The target is elongation factor 1-beta from the TACK group.

Target sequence: MAENALLIEIIPDDPDVNLDEILKKIQDTLPADVTLKDYKVEPFVFGLNKLKIMLIIPEKEGLTTEIEETINSIPGISAEILSITRL

Starting nanobody binder: QVQLVESGGGLVQAGGSLRLSCAASGSLSSISLMGWYRQAPGKERELVAAILKKGLTYYADSVKGRFTISRDNAKNTVYLQMNSLKPEDTAVYYCNFEVYDRDDLFKDPPHYWGKGTPVTVSS

Computed backbone of the complex, before any changes:
Amino acid sequence: MAENALLIEIIPDDPDVNLDEILKKIQDTLPADVTLKDYKVEPFVFGLNKLKIMLIIPEKEGLTTEIEETINSIPGISAEILSITRL
Amino acid sequence: QVQLVESGGGLVQAGGSLRLSCAASGSLSSISLMGWYRQAPGKERELVAAILKKGLTYYADSVKGRFTISRDNAKNTVYLQMNSLKPEDTAVYYCNFEVYDRDDLFKDPPHYWGKGTPVTVSS
Repeated sequence: MAENALLIEIIPDDPDVNLDEILKKIQDTLPADVTLKDYKVEPFVFGLNKLKIMLIIPEKEGLTTEIEETINSIPGISAEILSITRL
Repeated sequence: QVQLVESGGGLVQAGGSLRLSCAASGSLSSISLMGWYRQAPGKERELVAAILKKGLTYYADSVKGRFTISRDNAKNTVYLQMNSLKPEDTAVYYCNFEVYDRDDLFKDPPHYWGKGTPVTVSS
């Protein structure tokens, strides 16, 4: 029953990218055993905003890579895992 | 007790180049953003360039095409290659690291600042 918390930072390419729509797309695309625990939109640099999300995931080989690739496939954004913490 | 240490500043003639570097001492968990700011006398500190962990870069319009930011994640070090320097680039340059602490997603992440390295560009 081991789980990990993933903190992911998502930066839009353009200030006109709608981060609320990005968040919804992420939720619709993630595997069923991945839980969105929380999120925050924050100011970034040069008039951009960033989206931070916290995911709770099972300890499962390849899942972290799958999540990062899945989120990075969404047009108009770039995503990075900032931390992984075993719960 | 993390400290950022800048190096590479100095006096250079217009058209010349300098390479700044900044490294963290001590233990930092996750550095999401590394940046260079500058402050000329009598002016507010301004962001010059920033770089994310995966290498995505951002520049102030005044330095685009002349300055290049890069980072070495293994060494917790950021660099600023400054080419085609102009007298208006004269300032104290500060590095800044944004560090994430997973304990609270919604707290403002701490920022660490260097003490600054002066750059003077003579005509």

Every structure and outcome here is a computed prediction, and none has been confirmed by experiment.

Round 1 makes the substitution Y58A in the binder's CDR2, and the variant is a poorer predicted binder than the starting design, which remains the reference. Y58 lies against a hydrophobic patch formed by target F44, V45, F46 and L48. Alanine probably leaves that patch uncovered, although the variant cannot be placed reliably on the target.

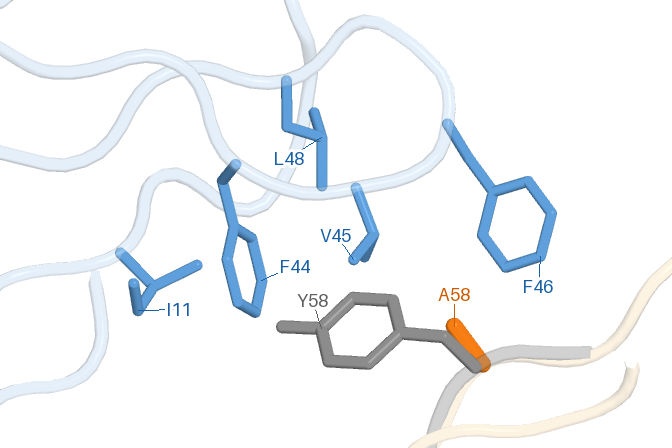
Y58A laid onto the earlier pose, with the old side chain gray, the new one orange, and target F44, V45, F46 and L48 blue. The close-ups each come from a single predicted structure, whose polar contacts are dashed; the text counts only contacts that most of the models share.

Round 2 tries K53I+F106L, which scores about level with the reference and is not kept. In CDR2, isoleucine largely gives up the lysine's contact with target E80. In CDR3, leucine trades packing against target Y39 and K40 for target K52 but retains the backbone hydrogen bond with K40. New polar contacts from binder Y100 and D108 may offset any loss.

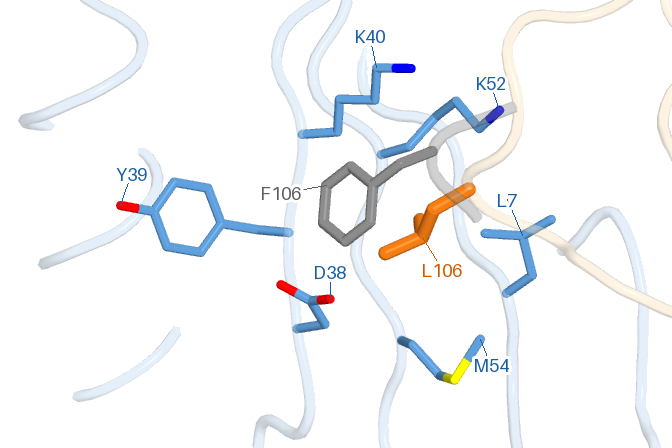
F106L beside target D38, Y39, K40 and K52.

In round 3, L52E+F106G leaves predicted binding about unchanged, so the reference stands. Glutamate in CDR2 still meets target I11 but loses F44, while glycine gives up nearly all contact with target D38, Y39 and K40. Binder Y100 gains target S83. Neither original side chain appears essential here.

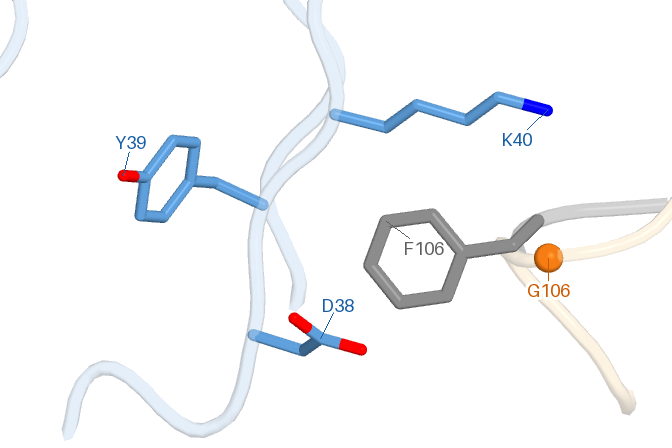
F106G beside target D38, Y39 and K40.

Round 4 introduces S32V+L105R, which is predicted to bind far worse. S32 in CDR1 only grazes the target, whereas L105 in CDR3 nestles among target L7, D38, Y39, K52 and M54. Arginine may fit badly in this partly hydrophobic site beside a lysine, but the variant's pose is uncertain and neither substitution is tested alone.

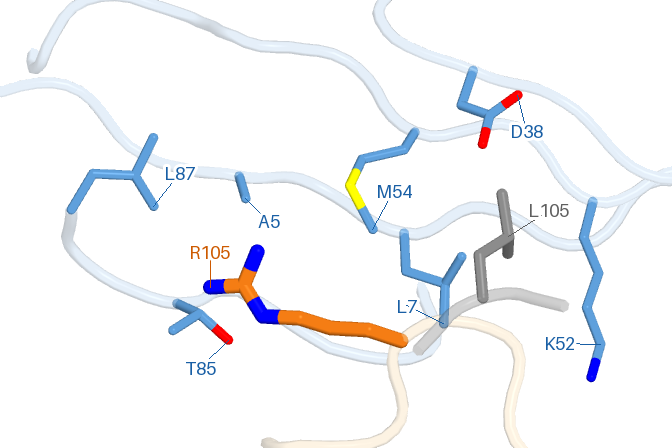
L105R among target L7, D38, K52 and M54.

Round 5 tests S32D+F106Y, a better predicted binder that becomes the reference. Tyrosine keeps an aromatic ring at position 106 and adds a hydrogen bond to target D38. Binder Y100 and R102 gain backbone hydrogen bonds with target L82 and S83, respectively. These gains may outweigh two apparent costs: D32 sits near the like charges of target E9 and E80, and binder K54 loses its salt bridge to target E68.

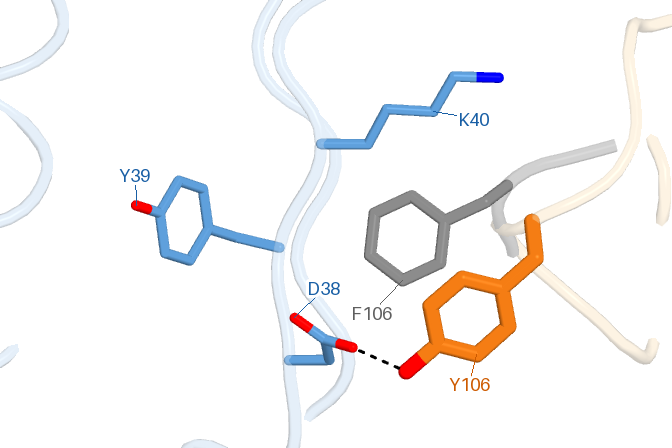
F106Y beside target D38, Y39 and K40.

In round 6, D32F+D108Y is predicted to weaken binding sharply. Phenylalanine replaces the close like charges with packing against target E9, I11, E80 and L82. However, tyrosine at CDR3 position 108 forfeits the aspartate's salt bridge to target K40, and the backbone bonds gained in round 5 disappear. The added packing seems a poor exchange for these polar contacts.

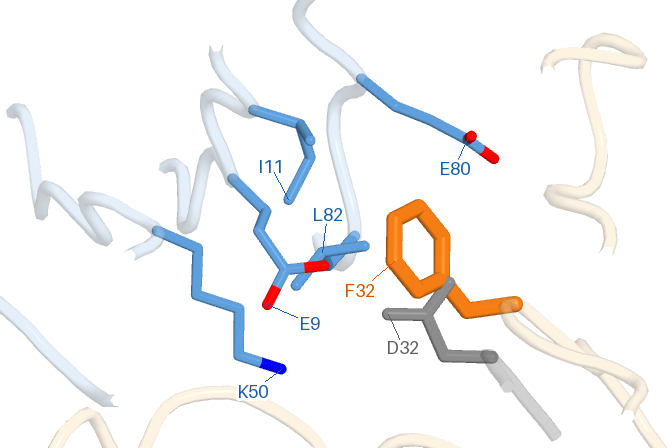
D32F among target E9, I11, K50, E80 and L82.

Round 7 makes K53L, which scores about the same as the reference and is set aside. The lysine only brushes target E80, and leucine instead rests on target L82. Elsewhere, binder K54 loses a hydrogen bond to the backbone of target A79, and binder Y58 loses target L48, so gains and losses may cancel.

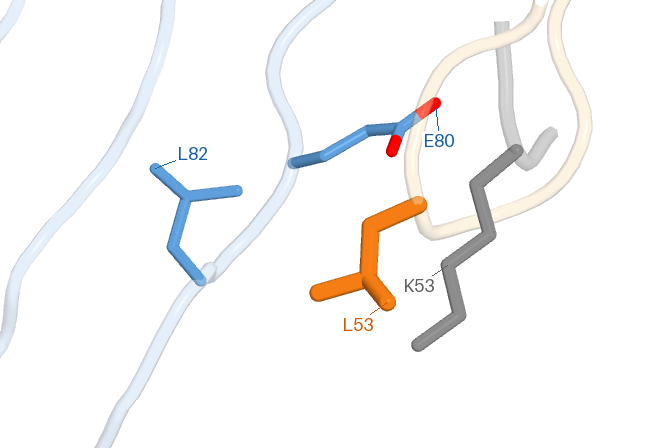
K53L near target E80 and L82.

Round 8 tries D32Q, which is expected to hurt binding. Neutral glutamine hydrogen-bonds to target E9 and E80 and touches L82, so the local contacts do not explain the decline. Binder Y100 and R102, though, lose their backbone bonds with target L82 and S83. The longer side chain may disturb how CDR3 sits along that strand.

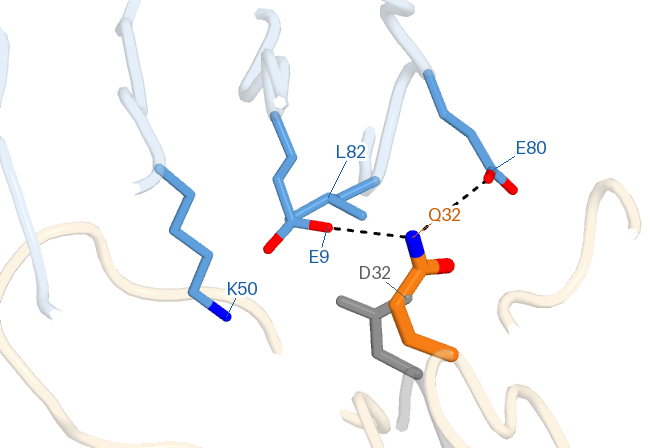
D32Q among target E9, K50, E80 and L82.

In round 9, D32Q+Y59I scores far below the reference. Glutamine now bonds only to target E9, while CDR2 position 59 stays at the fringe of target F46 with either side chain. Comparison with round 8 suggests that Y59I adds to the penalty, perhaps through the nanobody's own structure, since its target contacts offer no explanation.

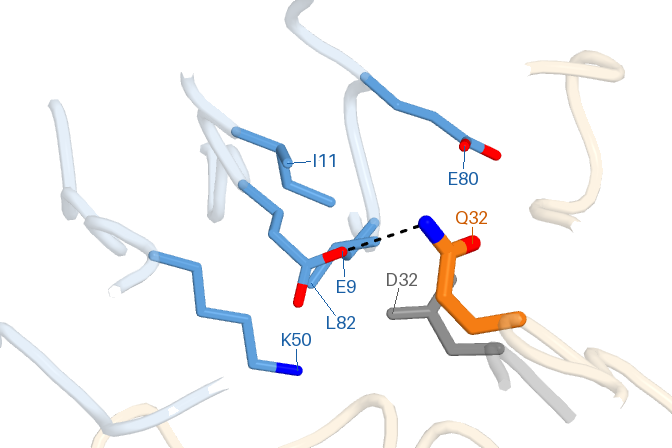
D32Q in the paired variant, with target E9, I11, K50, E80 and L82.

Round 10 changes CDR2 with A50P+L56A and yields a poorer predicted binder. Both positions make only glancing contact before and after, 50 near target V45 and 56 near target S78. Binder L52 loses target F44, however, and binder K54 loses its bond to the backbone of target A79. Proline may distort the backbone supporting these neighbors, though the smaller residue at 56 could also contribute.

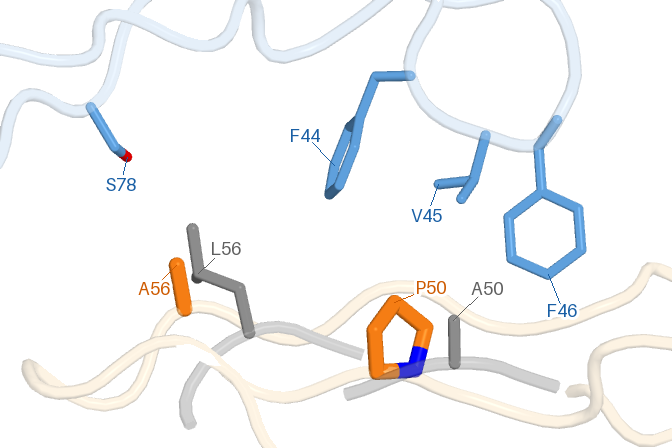
A50P+L56A with target F44, V45, F46 and S78.

Round 11 alters CDR3 with R102P+D103Y, which is predicted to strengthen binding and is carried forward. Tyrosine settles against target T85, which aspartate scarcely reached. Proline gives up the backbone bond with target S83, while binder K53 gains a hydrogen bond to the backbone of target L82. Better packing and a stiffer loop are both plausible causes, and the pair shares the credit.

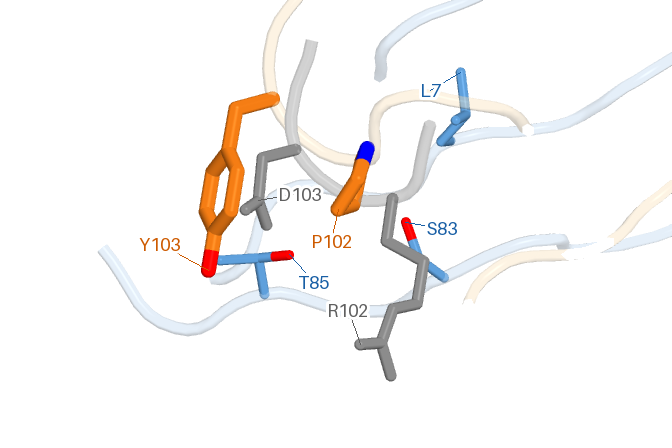
R102P+D103Y beside target L7, S83 and T85.

In round 12, L33Y+L105M is predicted to bind worse. Tyrosine in CDR1 keeps the contact with target F44 and extends to V45. Methionine retains most of the leucine's partners, exchanging target K52 for K40, and binder D32 slips off target L82. These modest shifts do not clearly account for the result.

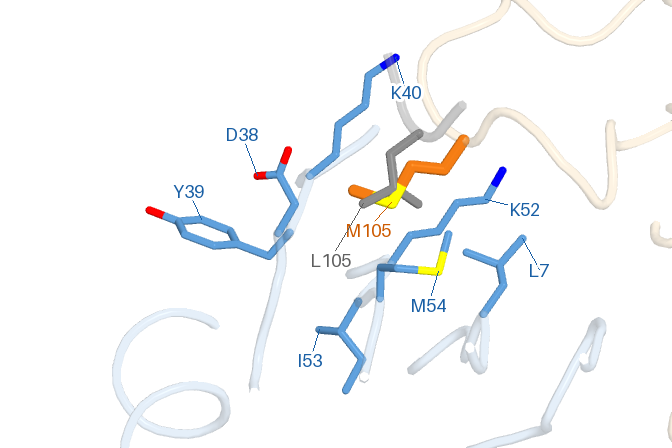
L105M among target L7, D38, Y39, K40, K52 and M54.

Round 13 makes L52T, which scores above the reference and replaces it. Leucine leaned on target F44, whereas threonine hydrogen-bonds to target E80, and binder Y100 gains contact with target S83. A small hydroxyl side chain appears to suit this border between hydrophobic and acidic surfaces. Because the substitution comes alone, the gain can be assigned to it.

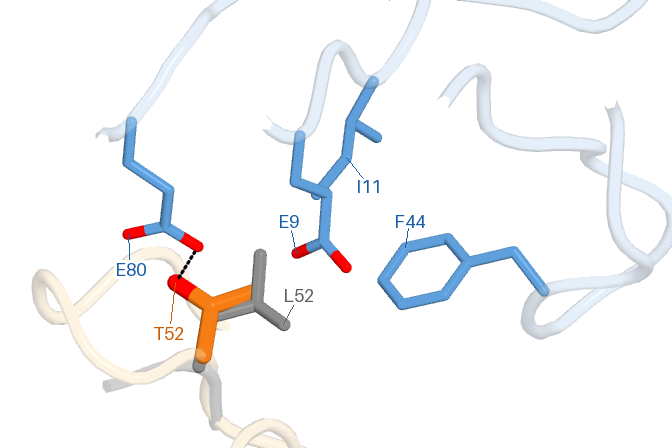
L52T among target E9, I11, F44 and E80.

Round 14 tests L33I+P102G, which is expected to hurt. Isoleucine meets target F44 as leucine did, and position 102 remains in only faint contact with the target. Binder Y106 loses its packing against target K40. Replacing rigid proline with flexible glycine may loosen CDR3, but an effect of the differently branched I33 cannot be excluded.

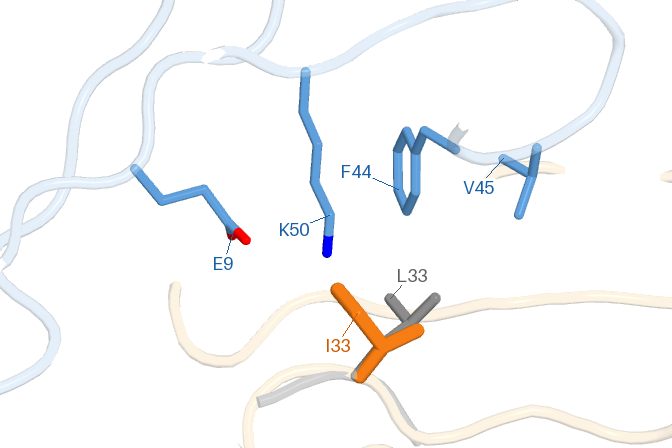
L33I near target E9, F44, V45 and K50.

In round 15, Y58G+P109Y gives a far poorer predicted binder. Glycine reduces the tyrosine's coverage of target F44, V45 and F46 to a trace of contact with F46, which binder A60 also loses. In CDR3, Y109 fails to hold the proline's contact with target E42. Together with round 1, this suggests that the Y58 ring matters, although P109Y may add to the cost.

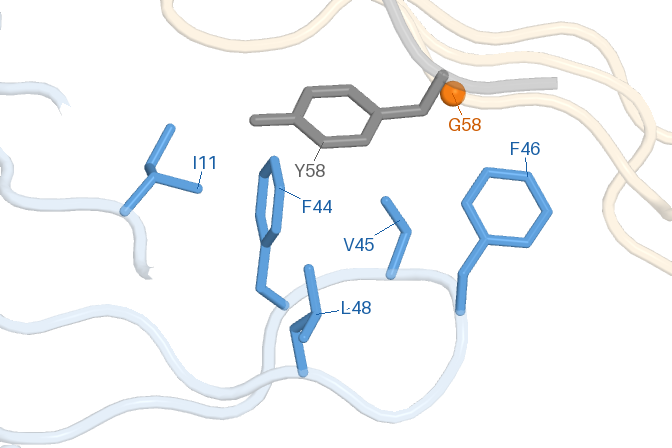
Y58G beside target F44, V45, F46 and L48.

Round 16 introduces D32T+Y100R, which is predicted to weaken binding greatly. In the current reference, D32 forms a salt bridge with target K50, which may help explain its value despite the acidic neighbors. Threonine loses that bridge. Y100 lies against target L7, L82 and S83 and bonds to the L82 backbone, whereas arginine keeps only the L82 packing. Binder K53 and Y106 also lose bonds to the target backbone.

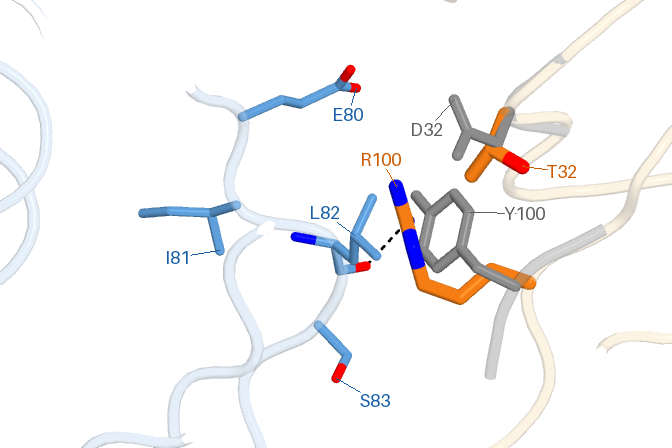
D32T+Y100R, with the old binder laid onto the new pose, beside target E80, I81, L82 and S83.

In round 17, T52Q+D108M scores far below the reference. Glutamine preserves the hydrogen bond to target E80 and adds contacts with target E9 and I11. Methionine loses the salt bridge to target K40 and finds no lasting partner. As in round 6, the missing bridge is a likely cause, though neither round isolates it.

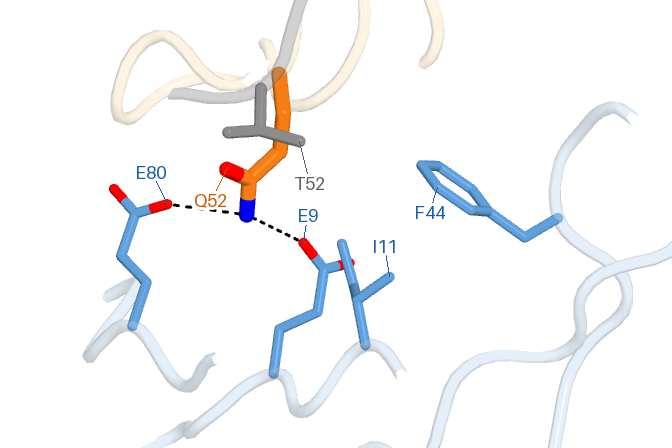
T52Q among target E9, I11, F44 and E80.

Round 18 tries K54G+L105V, which is predicted to bind better and becomes the reference. Glycine sheds a salt bridge to target E68 but keeps the backbone bond with target E80. Binder T52 now reaches target F44, and binder L56 rests on target S78 and E80, suggesting that CDR2 settles closer. Valine retains target D38, Y39 and M54 and gains K40, while releasing L7, K52 and I53. Either substitution could supply the benefit.

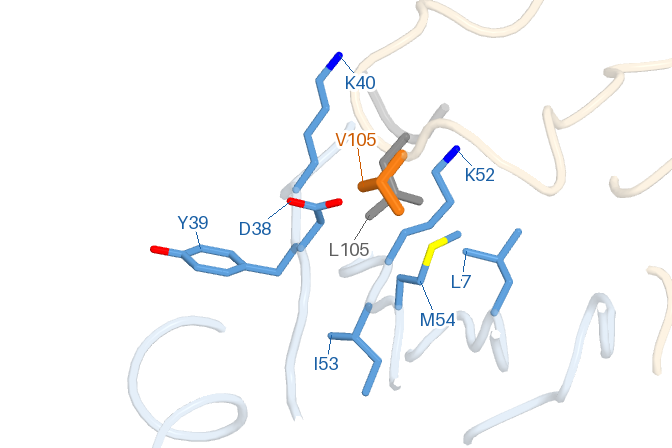
L105V among target L7, D38, Y39, K40, K52 and M54.

The best design carries S32D+L52T+K54G+R102P+D103Y+L105V+F106Y. It is a far better predicted binder than the starting nanobody, and its interface is modelled with confidence.

Final sequence: QVQLVESGGGLVQAGGSLRLSCAASGSLSSIDLMGWYRQAPGKERELVAAITKGGLTYYADSVKGRFTISRDNAKNTVYLQMNSLKPEDTAVYYCNFEVYDPYDVYKDPPHYWGKGTPVTVSS

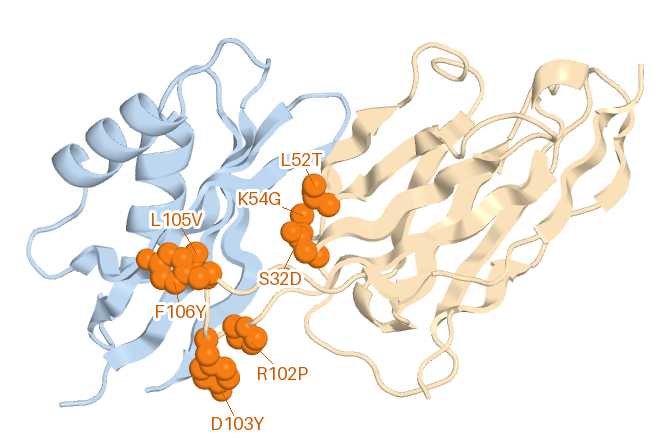
The whole final complex, with the target pale blue, the binder pale orange, and side chains that differ from the start as orange spheres.

The predictions favor a binder that covers the target's F44, V45, F46 and L48 patch with an aromatic Y58, supported by binder L33 and framework L47 and A60. Along the target strand from S78 to T85, they favor a small hydrogen-bonding residue at binder position 52 and tyrosines at 100 and 103. Around target D38 to K40, they favor a compact hydrophobic residue at binder position 105, while 106 tolerates variety and adds a hydrogen bond as tyrosine. Binder G54 and P102 may help shape their loops, although each arrives as half of a pair.

The favored charges are acidic, with binder D32 and E98 facing target K50 and binder D108 facing target K40. The predictions argue most directly against stripping the ring from binder position 58 or replacing D32 with glutamine. Paired substitutions also caution against removing the charge at 108, placing arginine at 100 or 105, and changing L33. Extra local contacts are not expected to help reliably when they cost salt bridges or backbone hydrogen bonds elsewhere.